Designing a nanobody against the iron-binding protein IscA

The target is the iron-binding protein IscA, a member of a family known for its part in assembling iron–sulfur clusters; the sequence shown may be one domain of it. The binder is a nanobody of 116 residues, a single antibody domain whose three loops, CDR1 to CDR3, usually do most of the binding. Both chains are numbered sequentially along the sequences shown, not by an antibody scheme.

Target sequence: MAISMTEAAAQHVRRSLDGRGKGDGIRLGVRTTGCSGLAYVLEFVDEISEDDQVFESHGEKVIIDPKSLAYLDGTELDFVKEGLNEGFKFNNPNVRGECGCGESFNV

Starting binder sequence: EVQLVESGGGLVQAGGSLRLFCAASGFAVSDVIMAWLRQAPGKRREWVALIKPDGKANYADSVKDRFTISRDNAKNTVSLQMNSLKPEDTAIYFCARIKLEEPPLWGQGTQVTVSS

Here is the predicted structure of the unmutated complex.
Amino acid sequence: MAISMTEAAAQHVRRSLDGRGKGDGIRLGVRTTGCSGLAYVLEFVDEISEDDQVFESHGEKVIIDPKSLAYLDGTELDFVKEGLNEGFKFNNPNVRGECGCGESFNV
Amino acid sequence: EVQLVESGGGLVQAGGSLRLFCAASGFAVSDVIMAWLRQAPGKRREWVALIKPDGKANYADSVKDRFTISRDNAKNTVSLQMNSLKPEDTAIYFCARIKLEEPPLWGQGTQVTVSS
């Protein structure tokens, strides 16, 4: 069981942390939505708490709180660029469906 | 009142076995994700095993094939069977209820000490 990042995602995280001048890594989480599904949450982390689970890929840390871990097990965080758009992509093997709005998923 | 009570910890020789129990009250263990985490001195609390409402279990790589999480819905308990124990398994073991919209509910913990 692991959470990971591609090299592209790790490089983007490193660049972002360098631009901030601080931070220990990126937090990946989930929250419920009004669509009765789940949504990903990403944020840069300045402090890792006692209860956080830490996974390292390509020299960068992904921080997961315990409540999100069950929904994210095996997820690979990628960073992709398609034409003028760029952003993080979540390759999550637990996903069973996605909301038609494209902002939520089910497990 | 919602609470979790861990039991079953103790001192055991390396290579031995121990079974931990978590008694839940105020909610059904079958309706939520239940987990075991552990904290060794000077380290962060790390997850060990979890069991989902559908009965599927996941394990940390460090304990896979040695530990088994199980659930007894009639007794409203979760247990952790620990085999082939190693000194590095020494820690306080915590039972937790995991719900996405709430902070985790923790028990008080039970000490497991594995002597070499």

The site on the target combines different kinds of surface. Helical residues Pro66, Lys67, Leu69, Ala70 and Tyr71 offer a largely hydrophobic face with one positive charge. Strand residues, among them Val30, Thr32 and Leu38, lie in the same site, and a loop carries the acidic run Glu50, Asp51 and Asp52. Asp73, Asn94 and Arg96 add polar and charged groups, and Met1 and Ala2 complete the patch.

Structures and changes in binding alike are computed here, not measured. Each mutant is compared with the working design, the best binder so far, and replaces it only if predicted to be better.

1. The substitution p.Lys56Arg, in CDR2, likely makes the binder, relative to the working design, neither tighter nor looser. The starting binder has no reliable modelled placement on the target, and neither does this mutant, so no contact can be compared. Both side chains are long and positively charged, which may be why little changes. Lys56 stays.

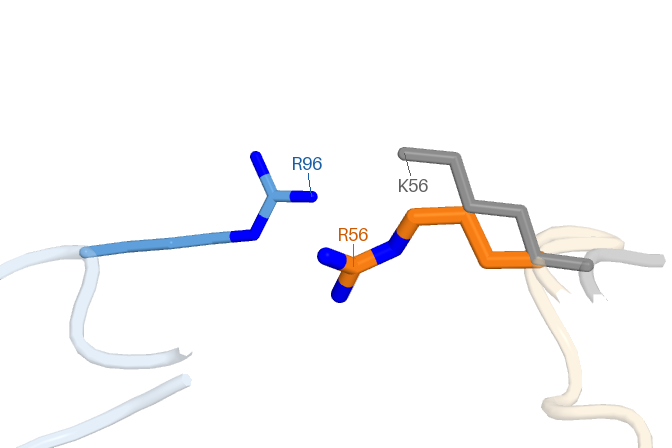
Close-up of p.Lys56Arg, with the target's Arg96 drawn; the old side chain is gray, the new one orange and the target's residues blue. Throughout, dashed lines are the polar contacts of just the one model drawn; the text counts only contacts that most of the models share.

2. Put simply, p.Ile33Lys in CDR1 with p.Leu100Pro and p.Glu101Tyr in CDR3 is predicted to make this binder stick to the target less tightly. Neither version is placed reliably, so the contacts do not explain the loss, and the three substitutions cannot be separated. None is carried forward.

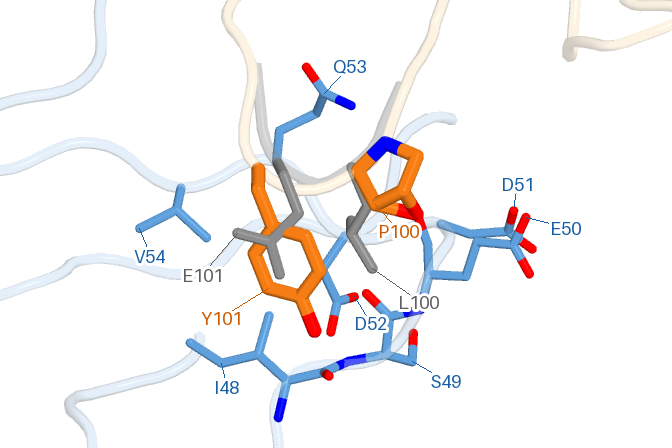
Close-up of p.Leu100Pro and p.Glu101Tyr, the old binder laid onto the new pose, with the target's Ile48, Ser49, Glu50, Asp51, Asp52, Gln53 and Val54 drawn.

3. With p.Glu102Gly and p.Pro104Ile in place, both in CDR3, the binder appears to outbind the working design. A dependable modelled interface now emerges. The backbone of Gly102 hydrogen-bonds to the target's Lys67, and Ile104 lies against the target's Pro66 and Lys67. Isoleucine probably suits this spot because it offers a broad hydrophobic side chain, though the pair shares the credit. Both substitutions join the working design.

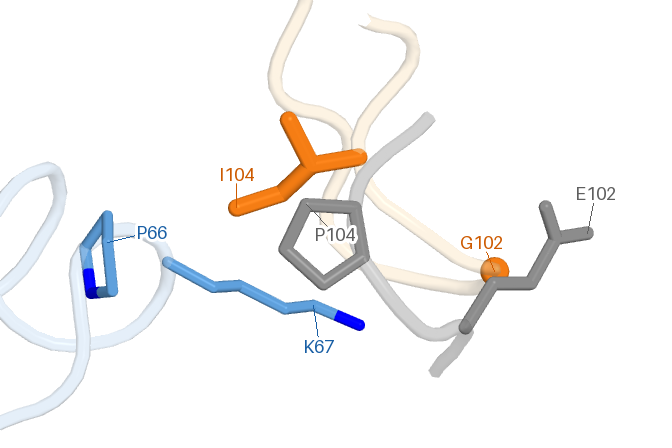
Close-up of p.Glu102Gly and p.Pro104Ile, with the target's Pro66 and Lys67 drawn.

4. The combination of p.Leu50Asn in CDR2 with p.Ile98Leu and p.Gly102Asn in CDR3 likely makes the binder, relative to the working design, a much looser binder. Before the change, Leu50 rests on the target's Ala70, Ile98 covers Lys67 and Ala70, and the Gly102 backbone bonds to Lys67. The mutant has no trustworthy placement. Polar asparagine is probably a poor partner for Ala70, but the blame cannot be divided. The working design is unchanged.

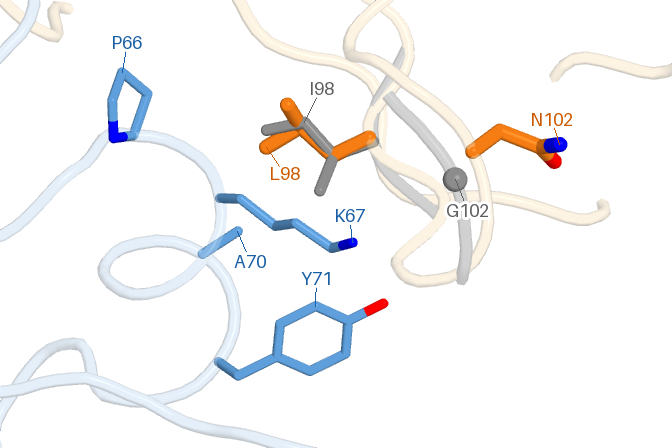
Close-up of p.Ile98Leu and p.Gly102Asn, the variant laid onto the earlier design's pose, with the target's Pro66, Lys67, Ala70 and Tyr71 drawn.

5. Put simply, p.Leu50Asp in CDR2 with p.Ile104Val in CDR3 is predicted to make this binder stick to the target far less tightly. In the working design Leu50 contacts the target's Ala70, and Ile104 contacts Pro66 and Lys67; the model of the mutant supports neither contact. A negative charge facing nonpolar Ala70 is a likely handicap, although the valine may contribute too. Both substitutions are dropped.

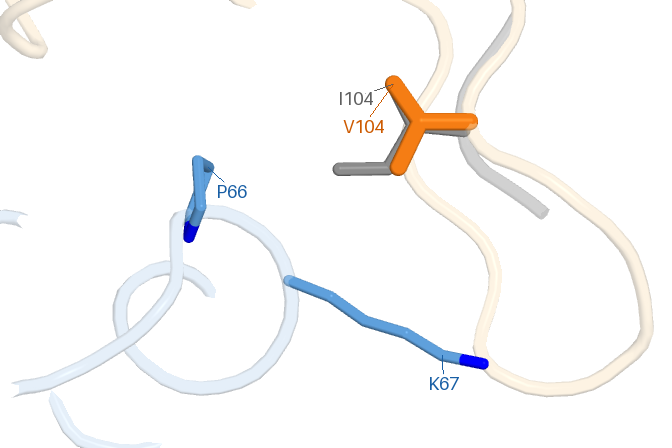
Close-up of p.Ile104Val, the variant laid onto the earlier design's pose, with the target's Pro66 and Lys67 drawn.

6. With p.Tyr59Lys in CDR2 and p.Leu100Ile and p.Glu101Asp in CDR3 in place, the binder appears to match the working design. Tyr59 and Glu101 make only slight contacts, with the target's Met1 and with Thr32 and Lys67 respectively, and their replacements make none that last. Leu100 packs against Thr32, Leu38 and Tyr71; Ile100 keeps these and adds Val30, but its backbone bonds only to Tyr71, no longer to Lys67 as well. The similar hydrophobic character of leucine and isoleucine may explain the small effect. The original three residues remain.

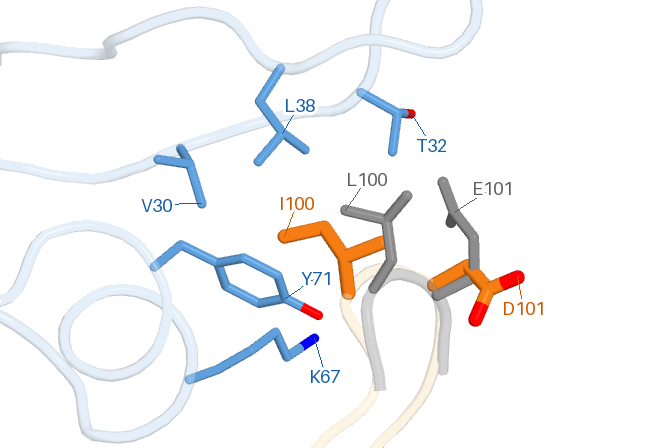
Close-up of p.Leu100Ile and p.Glu101Asp, with the target's Val30, Thr32, Leu38, Lys67 and Tyr71 drawn.

7. The single substitution p.Asn58Gln, in CDR2, likely makes the binder, relative to the working design, a tighter binder. Both side chains hydrogen-bond to the target's Asp73 and pack against it. Elsewhere, binder Arg44 gains Val54 and Leu100 gains Val30 and Lys67, while Leu37 loses Pro66, Lys52 loses Asn94 and Ile98 loses Ala70. These mixed shifts do not clearly explain the gain. Gln58 enters the working design.

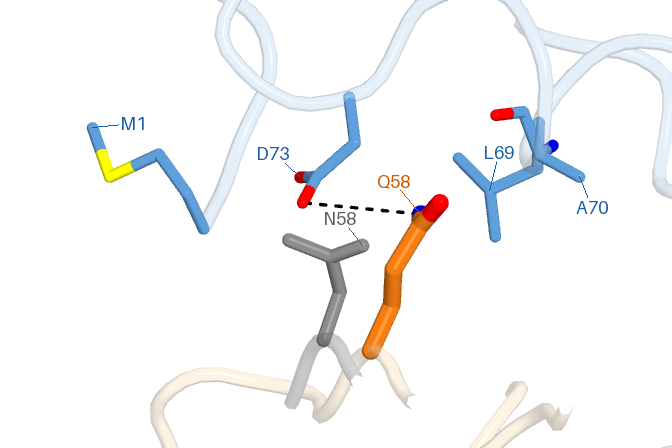
Close-up of p.Asn58Gln, with the target's Met1, Leu69, Ala70 and Asp73 drawn.

8. Put simply, p.Tyr59Val in CDR2 with p.Lys99Trp, p.Gly102Trp and p.Ile104Phe in CDR3 is predicted to make this binder stick to the target far less tightly. Beforehand, Tyr59 shares a backbone-to-backbone hydrogen bond with the target's Met1, Lys99 grazes Lys67, the Gly102 backbone bonds to Lys67, and Ile104 covers Pro66 and Lys67. No dependable placement remains. Three bulky aromatic residues may crowd CDR3, but no single culprit emerges. All four are set aside.

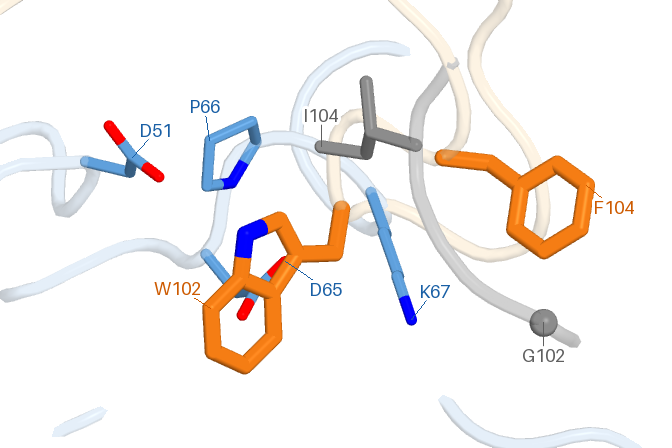
Close-up of p.Gly102Trp and p.Ile104Phe, the variant laid onto the earlier design's pose, with the target's Asp51, Asp65, Pro66 and Lys67 drawn.

9. With p.Tyr59Trp in place, in CDR2, the binder appears to match the working design. The backbone hydrogen bond between position 59 and the target's Met1 survives, and binder Glu101 now also packs against Thr32. Since that bond comes from the backbone, it plausibly tolerates a change of side chain. Tyr59 is retained.

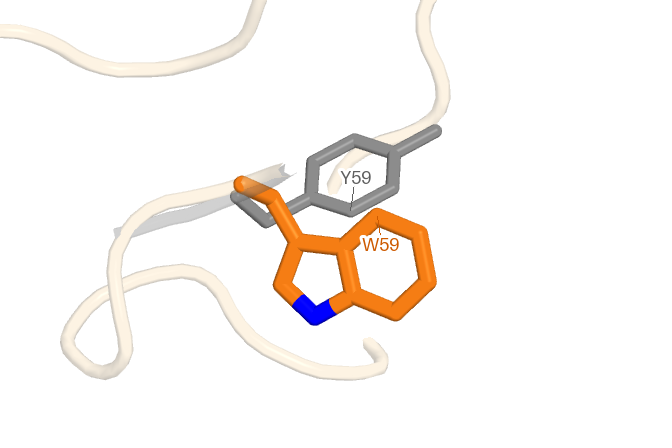
Close-up of p.Tyr59Trp; no target residue is close enough to be drawn.

10. The CDR3 set p.Leu100Pro, p.Glu101Asp, p.Gly102Glu and p.Ile104Val likely makes the binder, relative to the working design, a looser binder. The set replaces Leu100, which packs on the target's Val30, Arg31, Lys67 and Tyr71; Glu101, which hydrogen-bonds to Thr32; Gly102, whose backbone bonds to Lys67; and Ile104, which covers Pro66 and Lys67. The mutant's placement is unreliable. Proline and valine offer less hydrophobic surface than the residues they replace, a possible cause, but the set cannot be untangled. The working design stands.

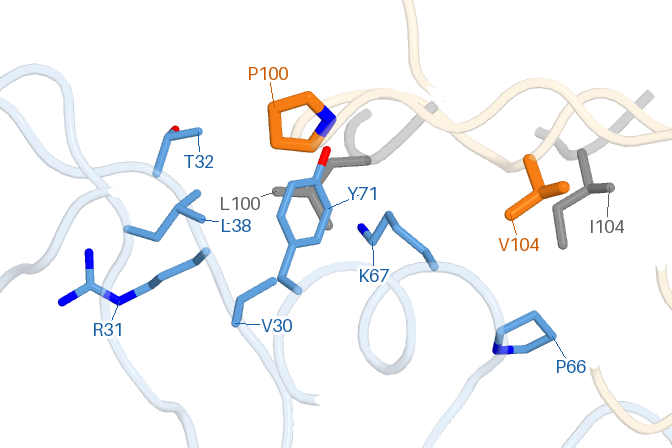
Close-up of p.Leu100Pro and p.Ile104Val, with the target's Val30, Arg31, Thr32, Leu38, Pro66, Lys67 and Tyr71 drawn.

11. Put simply, p.Leu50Met and p.Tyr59Phe in CDR2 with p.Ile98Ser and p.Leu100Asn in CDR3 is predicted to make this binder stick to the target far less tightly. Contacts at risk are those of Leu50 with the target's Ala70, the Tyr59 backbone with Met1, Ile98 with Lys67, and Leu100 with Val30, Arg31, Lys67 and Tyr71. None can be modelled with confidence afterwards. Polar serine and asparagine probably cost hydrophobic contact in CDR3, yet the result belongs to all four. None is kept.

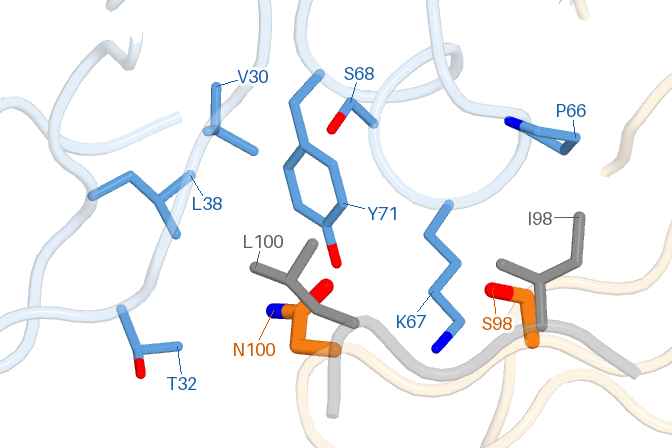
Close-up of p.Ile98Ser and p.Leu100Asn, the variant laid onto the earlier design's pose, with the target's Val30, Thr32, Leu38, Pro66, Lys67, Ser68 and Tyr71 drawn.

12. With p.Lys52Tyr in place, in CDR2, the binder appears to underperform the working design by a wide margin. The Lys52 side chain hydrogen-bonds to the backbone of the target's Ala70 and packs against the same residue. Tyrosine yields no trustworthy placement. Here the substitution stands alone, so the loss is its own; the missing lysine amine is a likely reason. Lys52 remains.

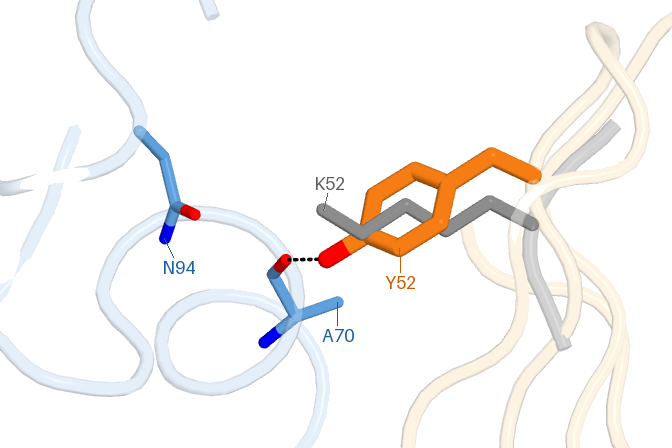
Close-up of p.Lys52Tyr, with the target's Ala70 and Asn94 drawn.

13. The pair p.Ile33Tyr, in CDR1, and p.Lys99Glu, in CDR3, likely makes the binder, relative to the working design, a looser binder. Yet Ile33 touches only the target's Tyr71, whereas Tyr33 reaches Ala70 too, and residue 99 grazes Lys67 either way. Binder Lys52 also gains a hydrogen bond to Asn94, and Glu101 packs on Thr32. The contacts therefore do not explain the loss. Neither substitution is adopted.

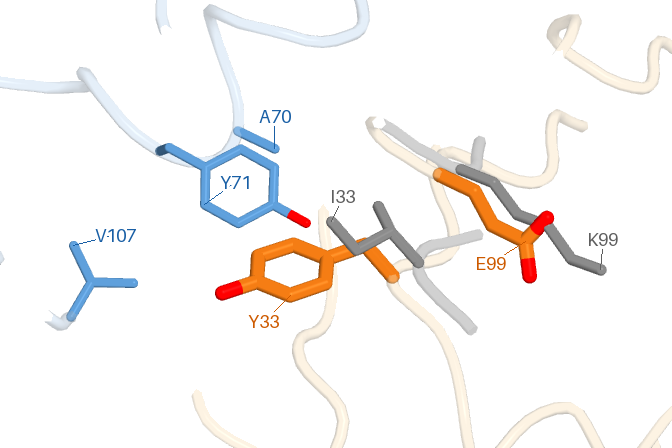
Close-up of p.Ile33Tyr and p.Lys99Glu, with the target's Ala70, Tyr71 and Val107 drawn.

14. Put simply, p.Gln58Gly in CDR2 with p.Leu100Ser, p.Gly102Gln and p.Ile104Pro in CDR3 is predicted to make this binder stick to the target far less tightly. The working design has Gln58 on the target's Asp73, Leu100 on Val30, Arg31, Lys67 and Tyr71, the Gly102 backbone on Lys67, and Ile104 on Pro66 and Lys67. The mutant's model secures none of these. Glycine has no side chain with which to engage Asp73, one probable cost among several. The working design is kept.

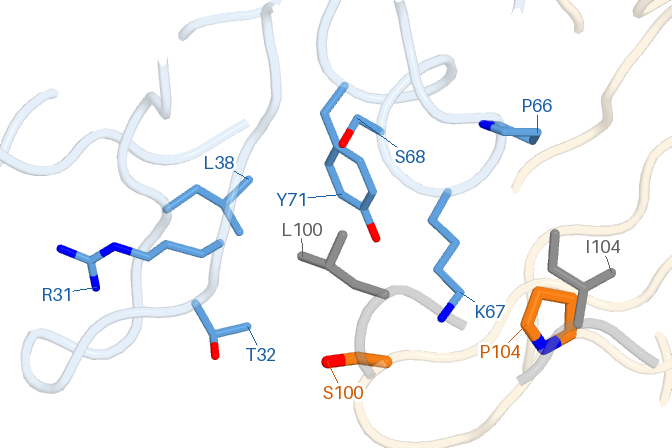
Close-up of p.Leu100Ser and p.Ile104Pro, the variant laid onto the earlier design's pose, with the target's Arg31, Thr32, Leu38, Pro66, Lys67, Ser68 and Tyr71 drawn.

15. With p.Leu50Trp, p.Lys52Ile and p.Gln58Asn in CDR2 and p.Lys99Tyr in CDR3 in place, the binder appears to underperform the working design by a wide margin. Leu50 and Lys52 both engage the target's Ala70, Gln58 engages Asp73, and Lys99 brushes Lys67; the mutant has no dependable placement to preserve them. The isoleucine side chain cannot hydrogen-bond to the Ala70 backbone as lysine does, a likely part of the loss, though not an isolated one. All four are rejected.

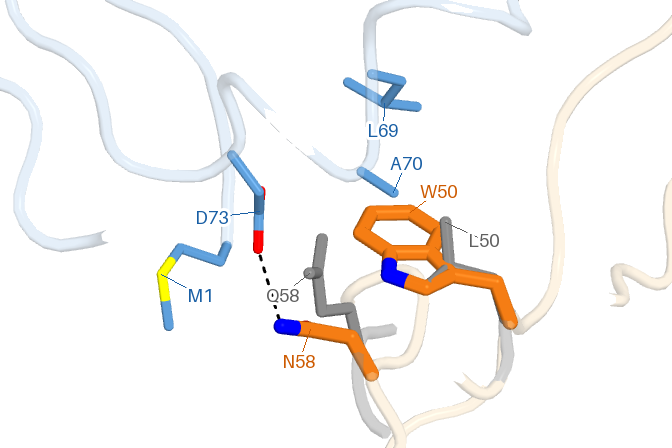
Close-up of p.Leu50Trp and p.Gln58Asn, with the target's Met1, Leu69, Ala70 and Asp73 drawn.

16. The trio p.Leu50Phe and p.Lys56Arg, in CDR2, and p.Glu101Thr, in CDR3, likely makes the binder, relative to the working design, a tighter binder. Leu50 touches the target's Ala70; Phe50 covers Leu69 as well, probably because its ring is larger. Arg56 gains a hydrogen bond to Asn94 but sits near the like charge of Arg96, and Thr101 only brushes Thr32, where Glu101 hydrogen-bonds. Elsewhere, Leu37 gains Pro66 and Trp47 gains Ala2 and Phe55, while Arg44 loses Val54, Tyr59 its Met1 bond and Leu100 Val30. All three substitutions are carried forward together.

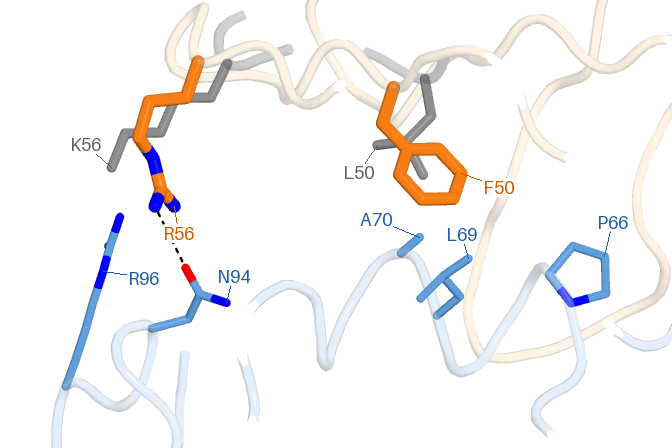
Close-up of p.Leu50Phe and p.Lys56Arg, with the target's Pro66, Leu69, Ala70, Asn94 and Arg96 drawn.

17. Put simply, p.Phe50Leu, which restores the earlier CDR2 residue, is predicted to make this binder stick to the target far less tightly. Leu50 keeps the target's Ala70 but gives up Leu69. Binder Leu37 also leaves Pro66, and Trp47 leaves Ala2 and Phe55, although Arg44 regains Val54 and Leu100 regains Val30 and Lys67. This single change isolates the value of Phe50 in the present design, plausibly owed to its larger hydrophobic surface. Phe50 stays.

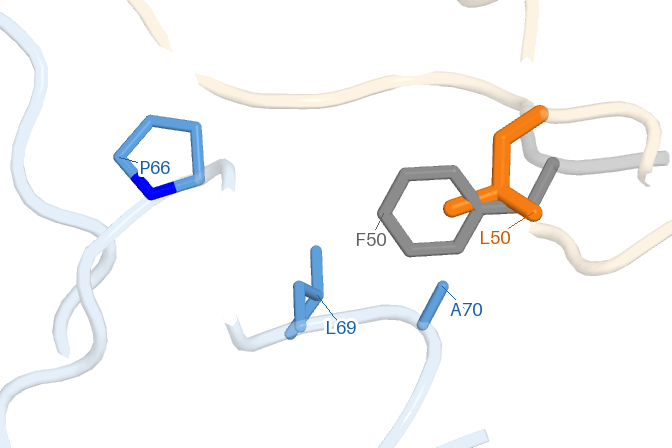
Close-up of p.Phe50Leu, with the target's Pro66, Leu69 and Ala70 drawn.

18. With p.Gln58Ser in CDR2 and p.Lys99Ile, p.Gly102Glu and p.Pro103Glu in CDR3 in place, the binder appears to outbind the working design by a wide margin. Gln58 packs on the target's Asp73, whereas Ser58 hydrogen-bonds to it. Lys99 grazes Lys67 and Tyr71; Ile99 grazes only Lys67. The backbone bond from position 102 to Lys67 persists, and Glu103 brushes Lys67, where Pro103 has no steady contact. Leu100 gains Val30 and Lys67 but loses Leu38; Trp47 loses Phe55, and Lys52 its salt bridge with Asp73. Added negative charge near Lys67 may help, but the four share the credit. All enter the working design.

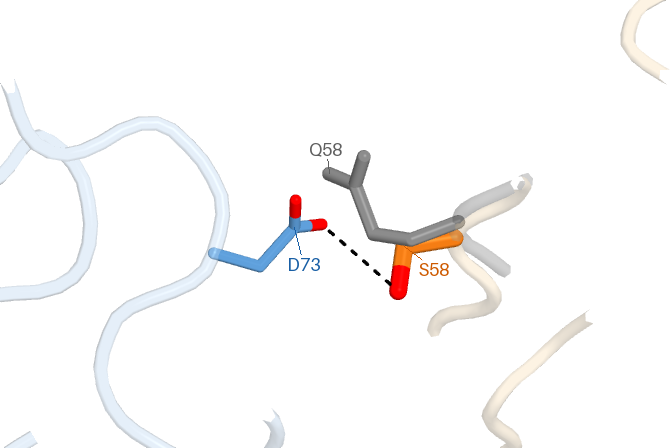
Close-up of p.Gln58Ser, with the target's Asp73 drawn.

19. The pair p.Lys52Ile, in CDR2, and p.Leu100Pro, in CDR3, likely makes the binder, relative to the working design, a much looser binder. Ile52 loses the side-chain hydrogen bond to the target's Ala70 backbone, as expected of a nonpolar residue. Pro100 keeps its backbone bond to Lys67 and its contact with Tyr71, and gains Thr32, but leaves Val30 and Lys67 unpacked. Trp47 trades Ala2 for Met1, Phe50 trades Leu69 for Asp73, Ile98 loses Ala70, and Arg56 gains Asn94. The two effects cannot be separated, and neither substitution is kept.

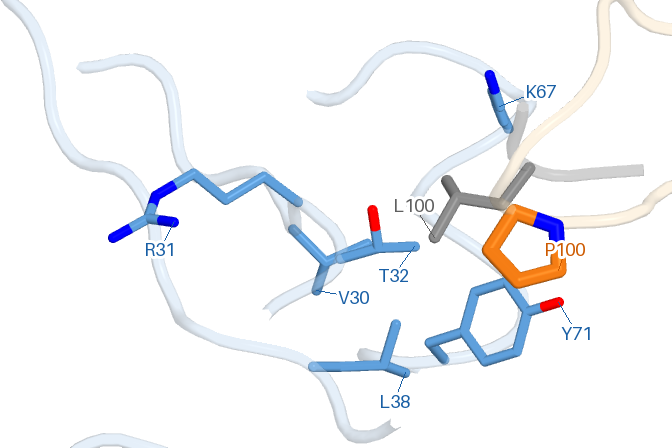
Close-up of p.Leu100Pro, with the target's Val30, Arg31, Thr32, Leu38, Lys67 and Tyr71 drawn.

The best design overall is therefore the mutant that brought in Ser58, Ile99, Glu102 and Glu103, on top of Phe50, Arg56, Thr101 and Ile104. It is predicted to bind far better than the starting binder.

Final binder sequence: EVQLVESGGGLVQAGGSLRLFCAASGFAVSDVIMAWLRQAPGKRREWVAFIKPDGRASYADSVKDRFTISRDNAKNTVSLQMNSLKPEDTAIYFCARIILTEEILWGQGTQVTVSS

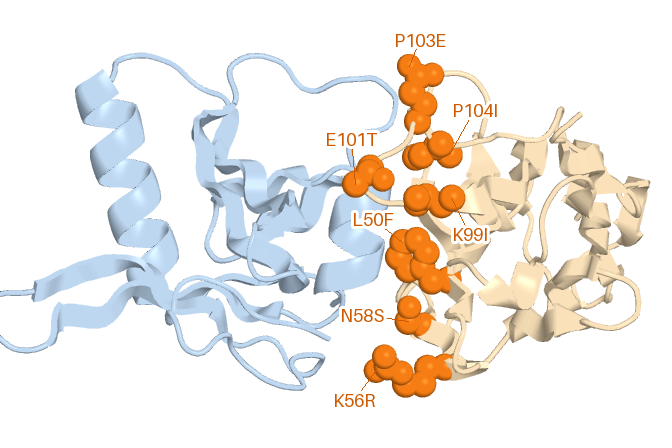
The whole final complex, with the target in pale blue, the binder in pale orange and the side chains that differ from the start as orange spheres.

What this target wants from a binder, so far as the predictions show, is a hydrophobic core with polar contacts around it. Position 50 favors phenylalanine against the target's Leu69 and Ala70. Returning to leucine alone costs much, while asparagine, aspartate, methionine and tryptophan appear only in losing combinations. Position 52 favors lysine, whose side chain bonds to the Ala70 backbone: tyrosine alone fares far worse, and isoleucine falls in both of its combinations.

In CDR3, the predictions favor isoleucine at 98 and 104 and leucine at 100, set against the helix and, for Leu100, Val30 as well. Isoleucine at 100 is tolerated in one combination, but proline, serine and asparagine there occur only in losing ones. Valine, phenylalanine and proline at 104 also accompany losses, without being isolated. At 102 the backbone bond to Lys67 matters more visibly than the side chain; glycine and glutamate both allow it, though glutamate appears in one losing set as well as the best design.

Position 58 favors a polar side chain that can engage Asp73. Glutamine beats asparagine when tested alone, and serine belongs to the best design, but its own share is unknown. Position 59 looks more forgiving, since tryptophan alone changes little. The evidence for Arg56, Ile99, Thr101 and Glu103 is weaker, because their gains came in company.

Framework residues that were never varied also contribute to the final model: Arg45 forms a salt bridge with the target's Asp51, Gln39 bonds to Glu50, and Trp47 packs on Ala2, Gln53 and Leu69. In CDR2, Asp54 pairs with Arg96. The predictions thus favor keeping these contacts, filling the helix face with well-sized hydrophobic side chains, and avoiding polar replacements there or the loss of Lys52.